Biochemist: What surface does this nanobody cover on its target, the DNA polymerase III subunit delta from Halobacteria?

The target sequence is: MTQVTLAVAKELLDAAEQRATEIDVPMCIAVVDDGANLVAFRRMDGGLLGSVSIAQEKAYTAVALEDTTEALAEAARPDASLHGIQSDDGGRFVIYGGGIPITDGDVDGGAVVGAVGASSGTVEEDITVAQAGVDAFDA

The starting nanobody is: EVQLVESGGGLVQPGRSLTLSCAASGFTVYEYLMGWYRQAPGKQRELVAAIIKRMIFYADSVKGRFTISRDNAKNSIYLQMNSLRPEDTALYYCAAFRLSDVEKVYWGQGTQVTVSS

Backbone model:
């Protein structure tokens, strides 16, 4: 099982940063390991101050959930079963997209080994950048 | 066959505690979002607490008083309800669903909690 080492995290950050540059949206990007511990973080010039923490919280949430933060956001919409959930003071979860787990497997359902979180754009832009980071895993 | 069986409801005085249990069969509780919902007379059913993988959620009205927990070995979830108030009176339901299919929700039959002097 491949671990998210610092060397791996730097490669994922480079890929995510390149995608953020391509779409012209400066980002904050975080990479965490399978324990949701921060391994590496990058704030592009122009990345929003509030996104420094949010990118990390998205990556944390994706590991804890073992799914995307967008999937959680969909479940929490007003007409869905989790409607009314709130952030816990003791937890660092977020309920909007841009956190994506990294799986060690060539099929759906592989073990979660870490996650990438991105913030500073629209939700769609954050997801695009985080996905570019995840896609670079094992490349 | 999926089944959820709640237990532990009853009549209690304000300020007291109860523990609700929900035993699940037909699936593994760790793989599903497991939740406690409640419905008071004349009101809509509302989420009380939920647990999925390593995450826990609470409704604001119960935070600090209620604790959800999961025992994977017993394939069960629990709701510890402390400092009960009359407004906690409701029929409490155990529910299970996957995030990928939020419309397919499995429900238990419910257990009544009544908080009254």
């Amino acid at each position: 099982m491949t671990q998210v080492t610092l060397a791996v995290a730097k490669e994922l950050l480079d890929a995510a940063e390149q995608r953020a540059t391509e779409i012209d949206v400066p980002m904050c990007i975080a990479v965490v390991d399978d324990g949701a511990n921060l391994v590496a973080f990058r704030r592009m010039d122009g990345g929003l101050l509030g996104s420094v923490s949010i990118a990390q919280e998205k990556a944390y949430t994706a590991v804890a959930l073992e799914d995307t933060t967008e999937a959680l956001a969909e479940a929490a919409r007003p007409d869905a079963s989790l409607h009314g959930i709130q952030s816990d003071d003791g937890g660092r979860f977020v309920i909007y997209g841009g956190g994506i787990p990294i799986t060690d497997g060539d099929v759906d359902g592989g073990a979660v080994v870490g996650a990438v979180g991105a913030s500073s754009g629209t939700v769609e832009e954050d997801i695009t950048v985080a996905q570019a980071g995840v896609d670079a895993f094992d490349a | 066959e999926v089944q959820l069986v709640e237990s532990g409801g009853g009549l209690v005085q304000p300020g007291r505690s109860l523990t609700l249990s929900c035993a699940a069969s037909g699936f593994t509780v760790y793989e599903y979002l497991m939740g406690w919902y409640r419905q008071a007379p004349g009101k809509q059913r509302e989420l009380v607490a939920a647990i999925i993988k390593r995450m826990i959620f609470y409704a604001d009205s119960v935070k600090g008083r209620f604790t959800i927990s999961r025992d994977n070995a017993k394939n069960s979830i629990y709701l510890q309800m402390n400092s009960l108030r009359p407004e906690d009176t409701a029929l409490y339901y155990c529910a299970a669903f996957r995030l990928s299919d939020v419309e397919k929700v499995y429900w238990g039959q419910g257990t009544q909690v009544t908080v009254s002097s």

Structural biologist: It covers a patch of helices and loops where the target's hydrophobic L65, L72, L82, I85 and F93 lie among polar S81 and acidic E66, D67 and D88. The binder's CDR2 and CDR3 loops supply most contacts, helped by CDR1 and the framework. Numbering is sequential along each chain. Structures and outcomes alike are computed: a model's rating of the interface, rather than an experiment, settles each comparison.

Biochemist: What does R54Y do in the binder's CDR2?

Structural biologist: It underperforms in silico, so the starting design remains the current lead. R54 rests against target A64 and hydrogen-bonds to the backbone of D34, V63 and A64. The variant cannot be placed reliably. Tyrosine may be unable to replace arginine's flexible reach and multiple hydrogen-bond donors.

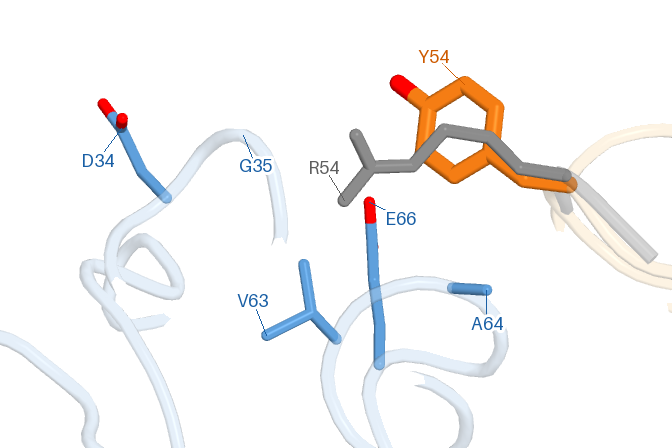
R54Y is shown with the old side chain gray, the new one orange, and target residues, including D34, V63 and A64, blue. The close-ups each come from a single predicted structure, whose polar contacts are dashed; some don't hold up in repeat predictions, and the text doesn't count them.

Biochemist: And F57H in CDR2, with F97H, S100R and V102P in CDR3?

Structural biologist: That variant comes out ahead in the prediction and becomes the current lead. Binder H57 keeps target I85 and trades packing on L72 for a hydrogen bond to D88, while H97 gives up target L82 and hydrogen-bonds to S81. Where serine had no stable partner, R100 forms a salt bridge with target D67 and touches A71. P102 loses valine's contacts with target A75 and S81. The new polar pairings plausibly help, but no single change can take the credit.

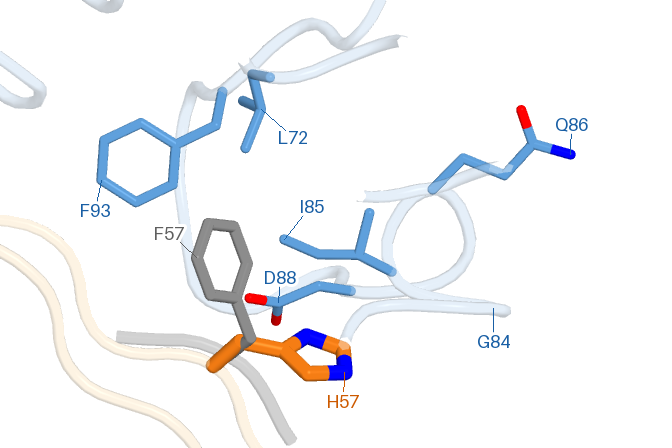
F57H is shown with target L72, I85 and D88.

Biochemist: What about A50W and R54N, both in CDR2?

Structural biologist: The pair scores far below the current lead. Binder A50 only grazes target L82, while R54 bonds to the backbone of D34 and A64. No trustworthy arrangement emerges for the variant. Tryptophan might crowd the interface, or asparagine might be too short.

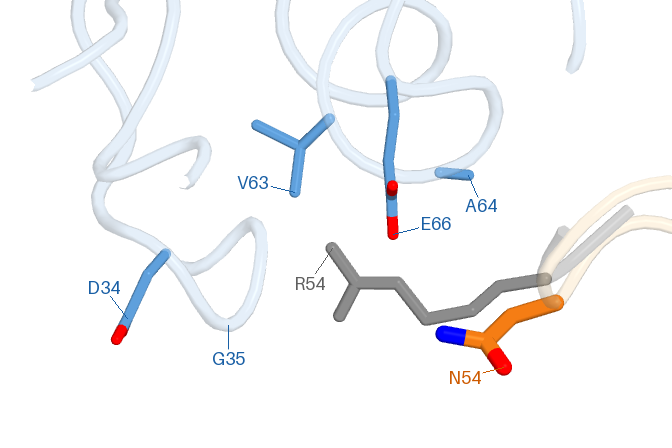
R54N is overlaid on the earlier design's pose, near target D34, V63 and A64.

Biochemist: How does K53E fare in the same loop?

Structural biologist: It is strongly disfavored by the calculation. Binder K53 lies against target L65 and forms a salt bridge with E66. The variant's placement is uncertain, but glutamate would presumably turn that attraction into repulsion.

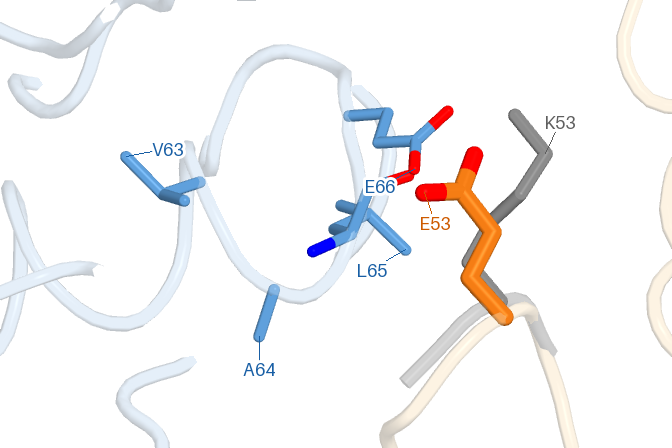
K53E is superimposed on the earlier pose, beside target L65 and E66.

Biochemist: And K53Y?

Structural biologist: It also falls far behind in the prediction, again without a dependable pose. Tyrosine is neutral, so repulsion alone cannot explain both results. Losing the salt bridge to target E66 probably matters, and the ring may fit poorly beside L65.

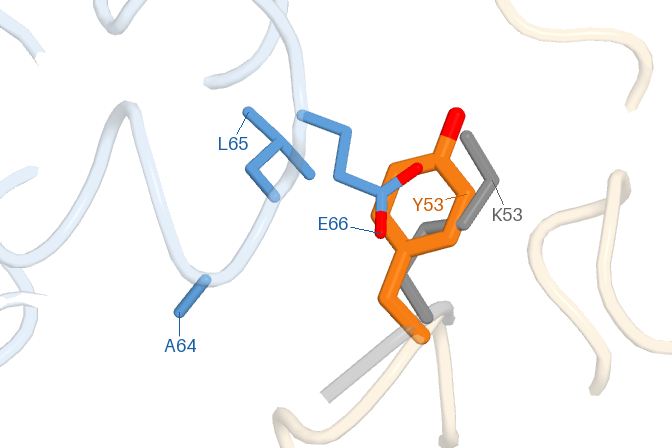
K53Y is laid onto the earlier pose, with target A64, L65 and E66.

Biochemist: What happens with E103D and V105M in CDR3?

Structural biologist: This variant outperforms the current lead in silico, and both changes carry forward. Neither original residue has a lasting contact with the target. Nor does D103 in this variant, and M105 merely brushes target S81, so the contacts do not explain the gain.

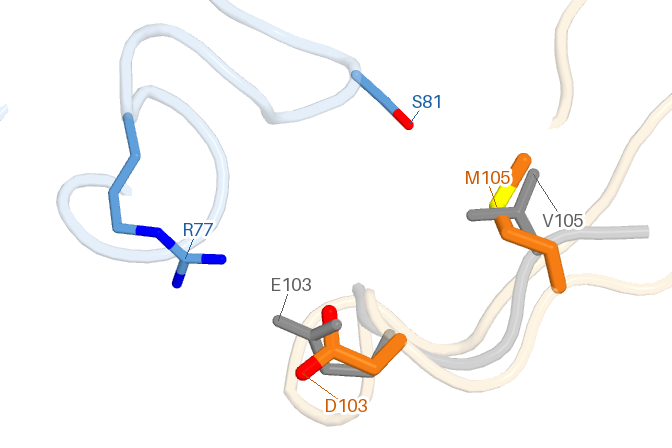
E103D and V105M appear with target R77 and S81.

Biochemist: What about L33V in CDR1?

Structural biologist: It scores above the current lead and replaces it. Leucine touches target S81 and L82, whereas valine keeps only L82. Elsewhere, binder L99 gains target L72, and P102 gains target E74 and A75. Binder Y37, M55 and H57 lose contacts with target S81, L72 and L82, respectively. The smaller side chain may let CDR3 settle against the helix.

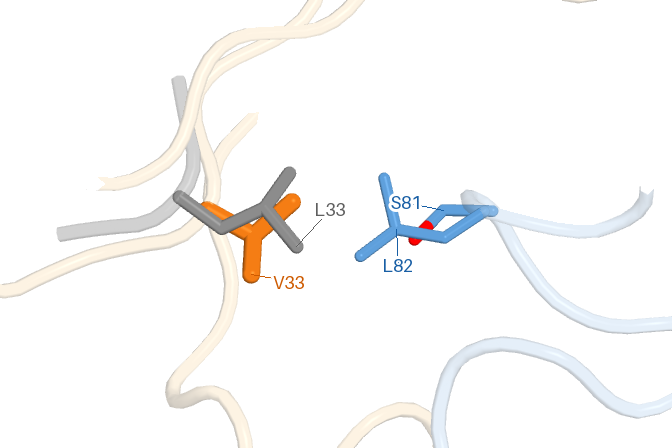
L33V is drawn beside target S81 and L82.

Biochemist: How do H57Y and Y58T in CDR2 compare?

Structural biologist: They come out behind in the prediction. Binder Y57 still lies against target G84, I85 and D88, but lacks histidine's hydrogen bonds to D88 and the H83 backbone. Binder position 58 goes from skimming D88 to bonding with it through its own backbone, which apparently does not compensate.

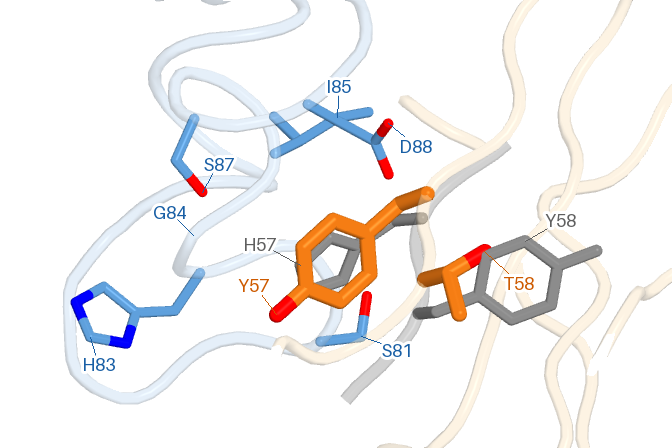
H57Y and Y58T appear with target H83, G84, I85 and D88.

Biochemist: What does K53P do?

Structural biologist: It underperforms the current lead in silico. Proline preserves the packing against target L65 and E66 but cannot form the salt bridge, and the binder's framework K63 also loses its bridge to target D88. With glutamate and tyrosine, this suggests that position 53 benefits from a positive charge.

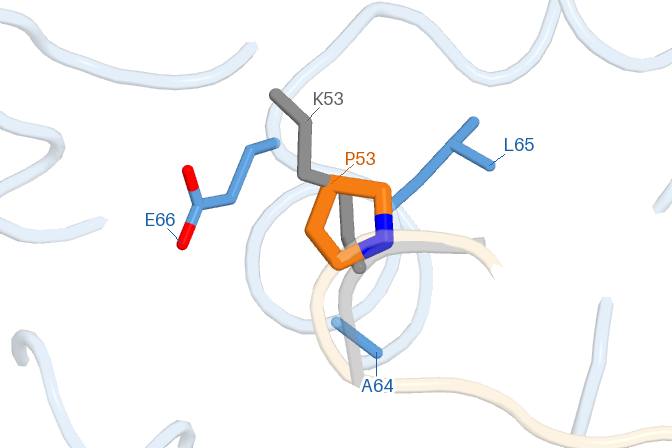
K53P is shown beside target A64, L65 and E66.

Biochemist: And Y32L, I52V, H97G and K104N, spread across the three CDRs?

Structural biologist: Together they score far below the current lead. Binder positions 32 and 104 have no regular partner before or after, and V52 retains isoleucine's contact with target L65. G97 loses the hydrogen bond to target S81, although binder Y37 and P102 gain bonds to its backbone. Binder M55 leaves target A64 and L65 for L72, and H57 loses its bond to target H83. The cost may come from this wider rearrangement.

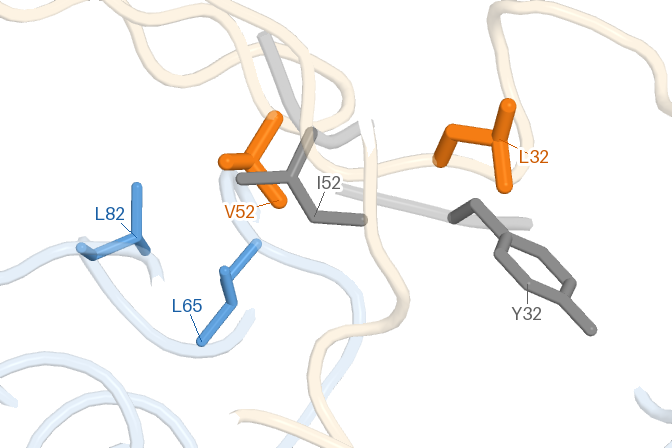
I52V and Y32L are drawn with target L65 and L82.

Biochemist: What about I56H with H57T in CDR2?

Structural biologist: The calculation disfavors them. Binder position 56 stays at the fringe of the interface. T57 keeps target I85 and a hydrogen bond to D88 and adds L82, but loses G84 and the H83 backbone bond. Binder K63's salt bridge also goes. A hydrogen bond to D88 alone seems insufficient to replace histidine.

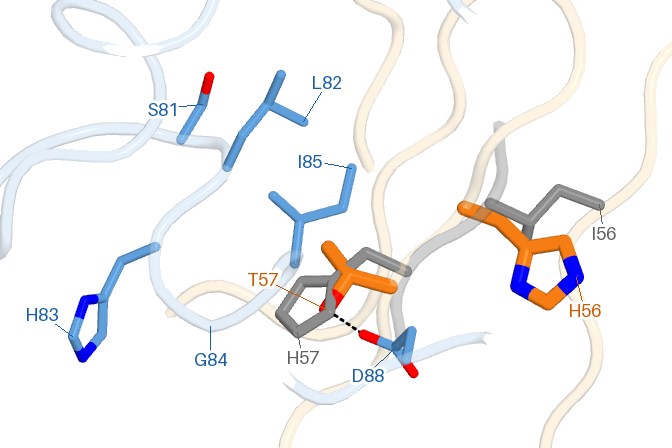
H57T and I56H appear with target L82, H83, I85 and D88.

Biochemist: How about M55I and H57F in CDR2, with H97F and R100S in CDR3?

Structural biologist: That variant comes out far behind in the prediction. Three changes restore starting residues, removing hydrogen bonds to target H83, D88 and S81 and the salt bridge to D67. Binder I55 also lacks methionine's contact with target I85. The pose shifts, and the phenylalanines meet target L72, I85 and L82, but hydrophobic packing appears a poor substitute for those polar pairings.

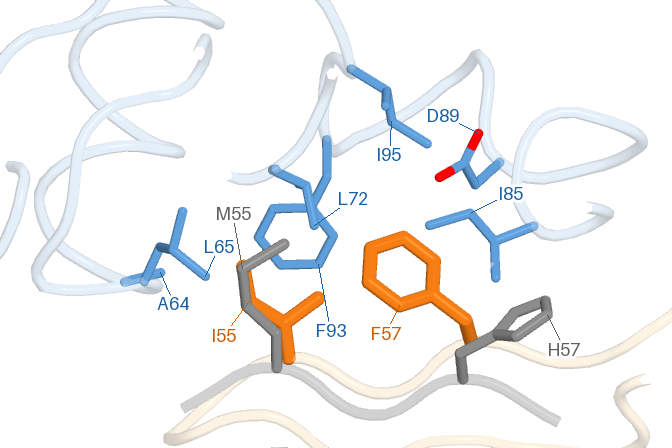
H57F and M55I are shown among target A64, L65, L72, I85 and F93.

Biochemist: And H57W with H97L?

Structural biologist: They score below the current lead. Binder W57 still covers target G84 and I85, but exchanges the H83 and D88 hydrogen bonds for one to the Q86 backbone. L97 rests on target L82 instead of bonding to S81, and binder M55 loses target A64 and I85. Either histidine's loss could be responsible.

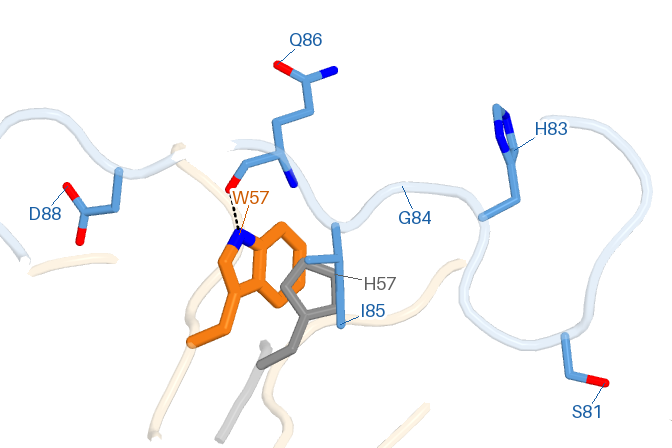
H57W is drawn with target H83, I85, Q86 and D88.

Biochemist: What comes of E31N in CDR1 with H97G in CDR3?

Structural biologist: This variant underperforms in silico. Binder position 31 has no consistent contact either way. Glycine removes the hydrogen bond to target S81, and binder P102 slips off target E74. That points to H97 as useful, although the change is not isolated.

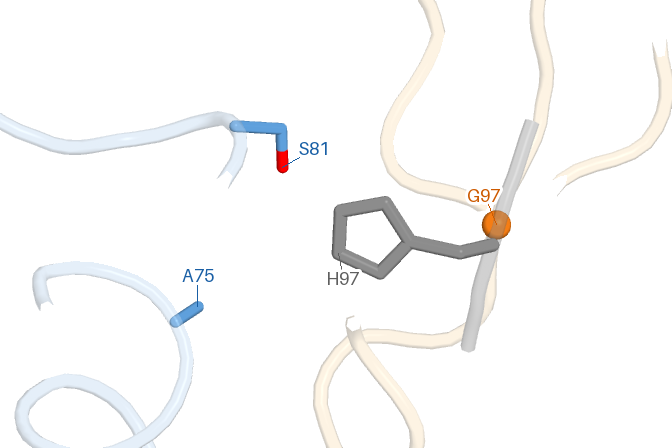
H97G appears beside target A75 and S81.

Biochemist: And V33I, R54Y, L99F and R100L together?

Structural biologist: They are heavily disfavored by the calculation. In the current lead, V33 touches target L82, R54 bonds to the target backbone, L99 nestles among target L65, D67, A71 and L72, and R100 pairs with D67. The variant has no reliable placement to compare. R54Y is a suspect, since it also underperforms alone in the starting design, but added bulk or the lost salt bridge could contribute.

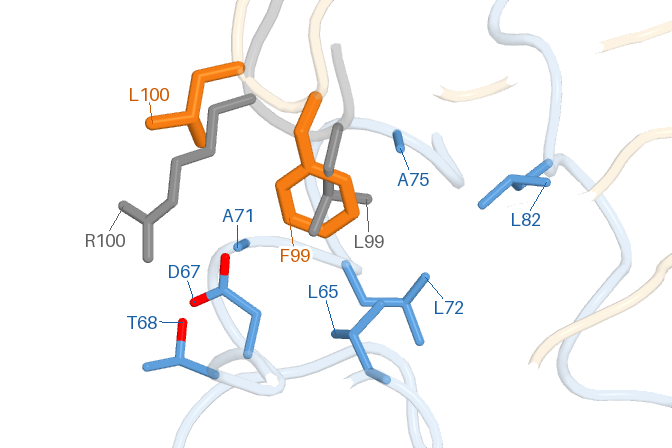
L99F and R100L are overlaid on the earlier pose, near target L65, D67, A71 and L72.

Biochemist: Which design is best overall?

Structural biologist: The one carrying L33V, F57H, F97H, S100R, V102P, E103D and V105M. It scores far above the start, with a confidently predicted interface.

Its sequence is: EVQLVESGGGLVQPGRSLTLSCAASGFTVYEYVMGWYRQAPGKQRELVAAIIKRMIHYADSVKGRFTISRDNAKNSIYLQMNSLRPEDTALYYCAAHRLRDPDKMYWGQGTQVTVSS

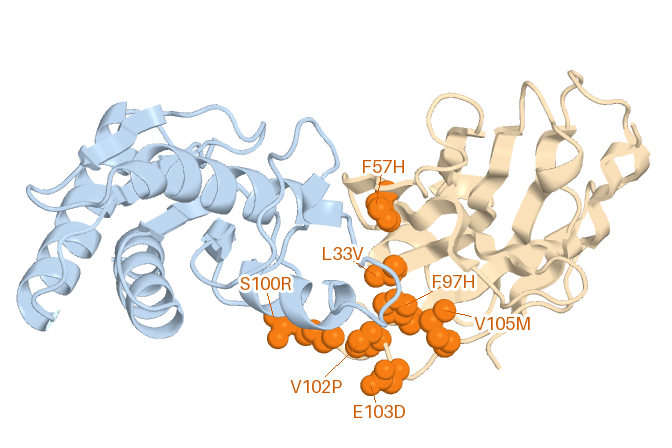
The final complex shows the target in pale blue and the binder in pale orange, with changed side chains as orange spheres.

Biochemist: So what does this target want from a binder?

Structural biologist: The predictions favor a hydrophobic center with matched polar partners around it. Binder I52, M55 and L99 gather around target L65, a compact V33 meets target L82, and P102 lies against target E74 and A75. The binder's positive K53, R100 and K63 pair with target E66, D67 and D88, respectively, and in the final model binder D103 pairs with target R77.

They also favor arginine at 54 to reach the target backbone, and histidines at 57 and 97 to hydrogen-bond with target H83, D88 and S81, although the evidence for the histidines comes from combined changes. For predicted binding, avoid removing the positive charge at 53, replacing R54, or trading those polar contacts for hydrophobic bulk.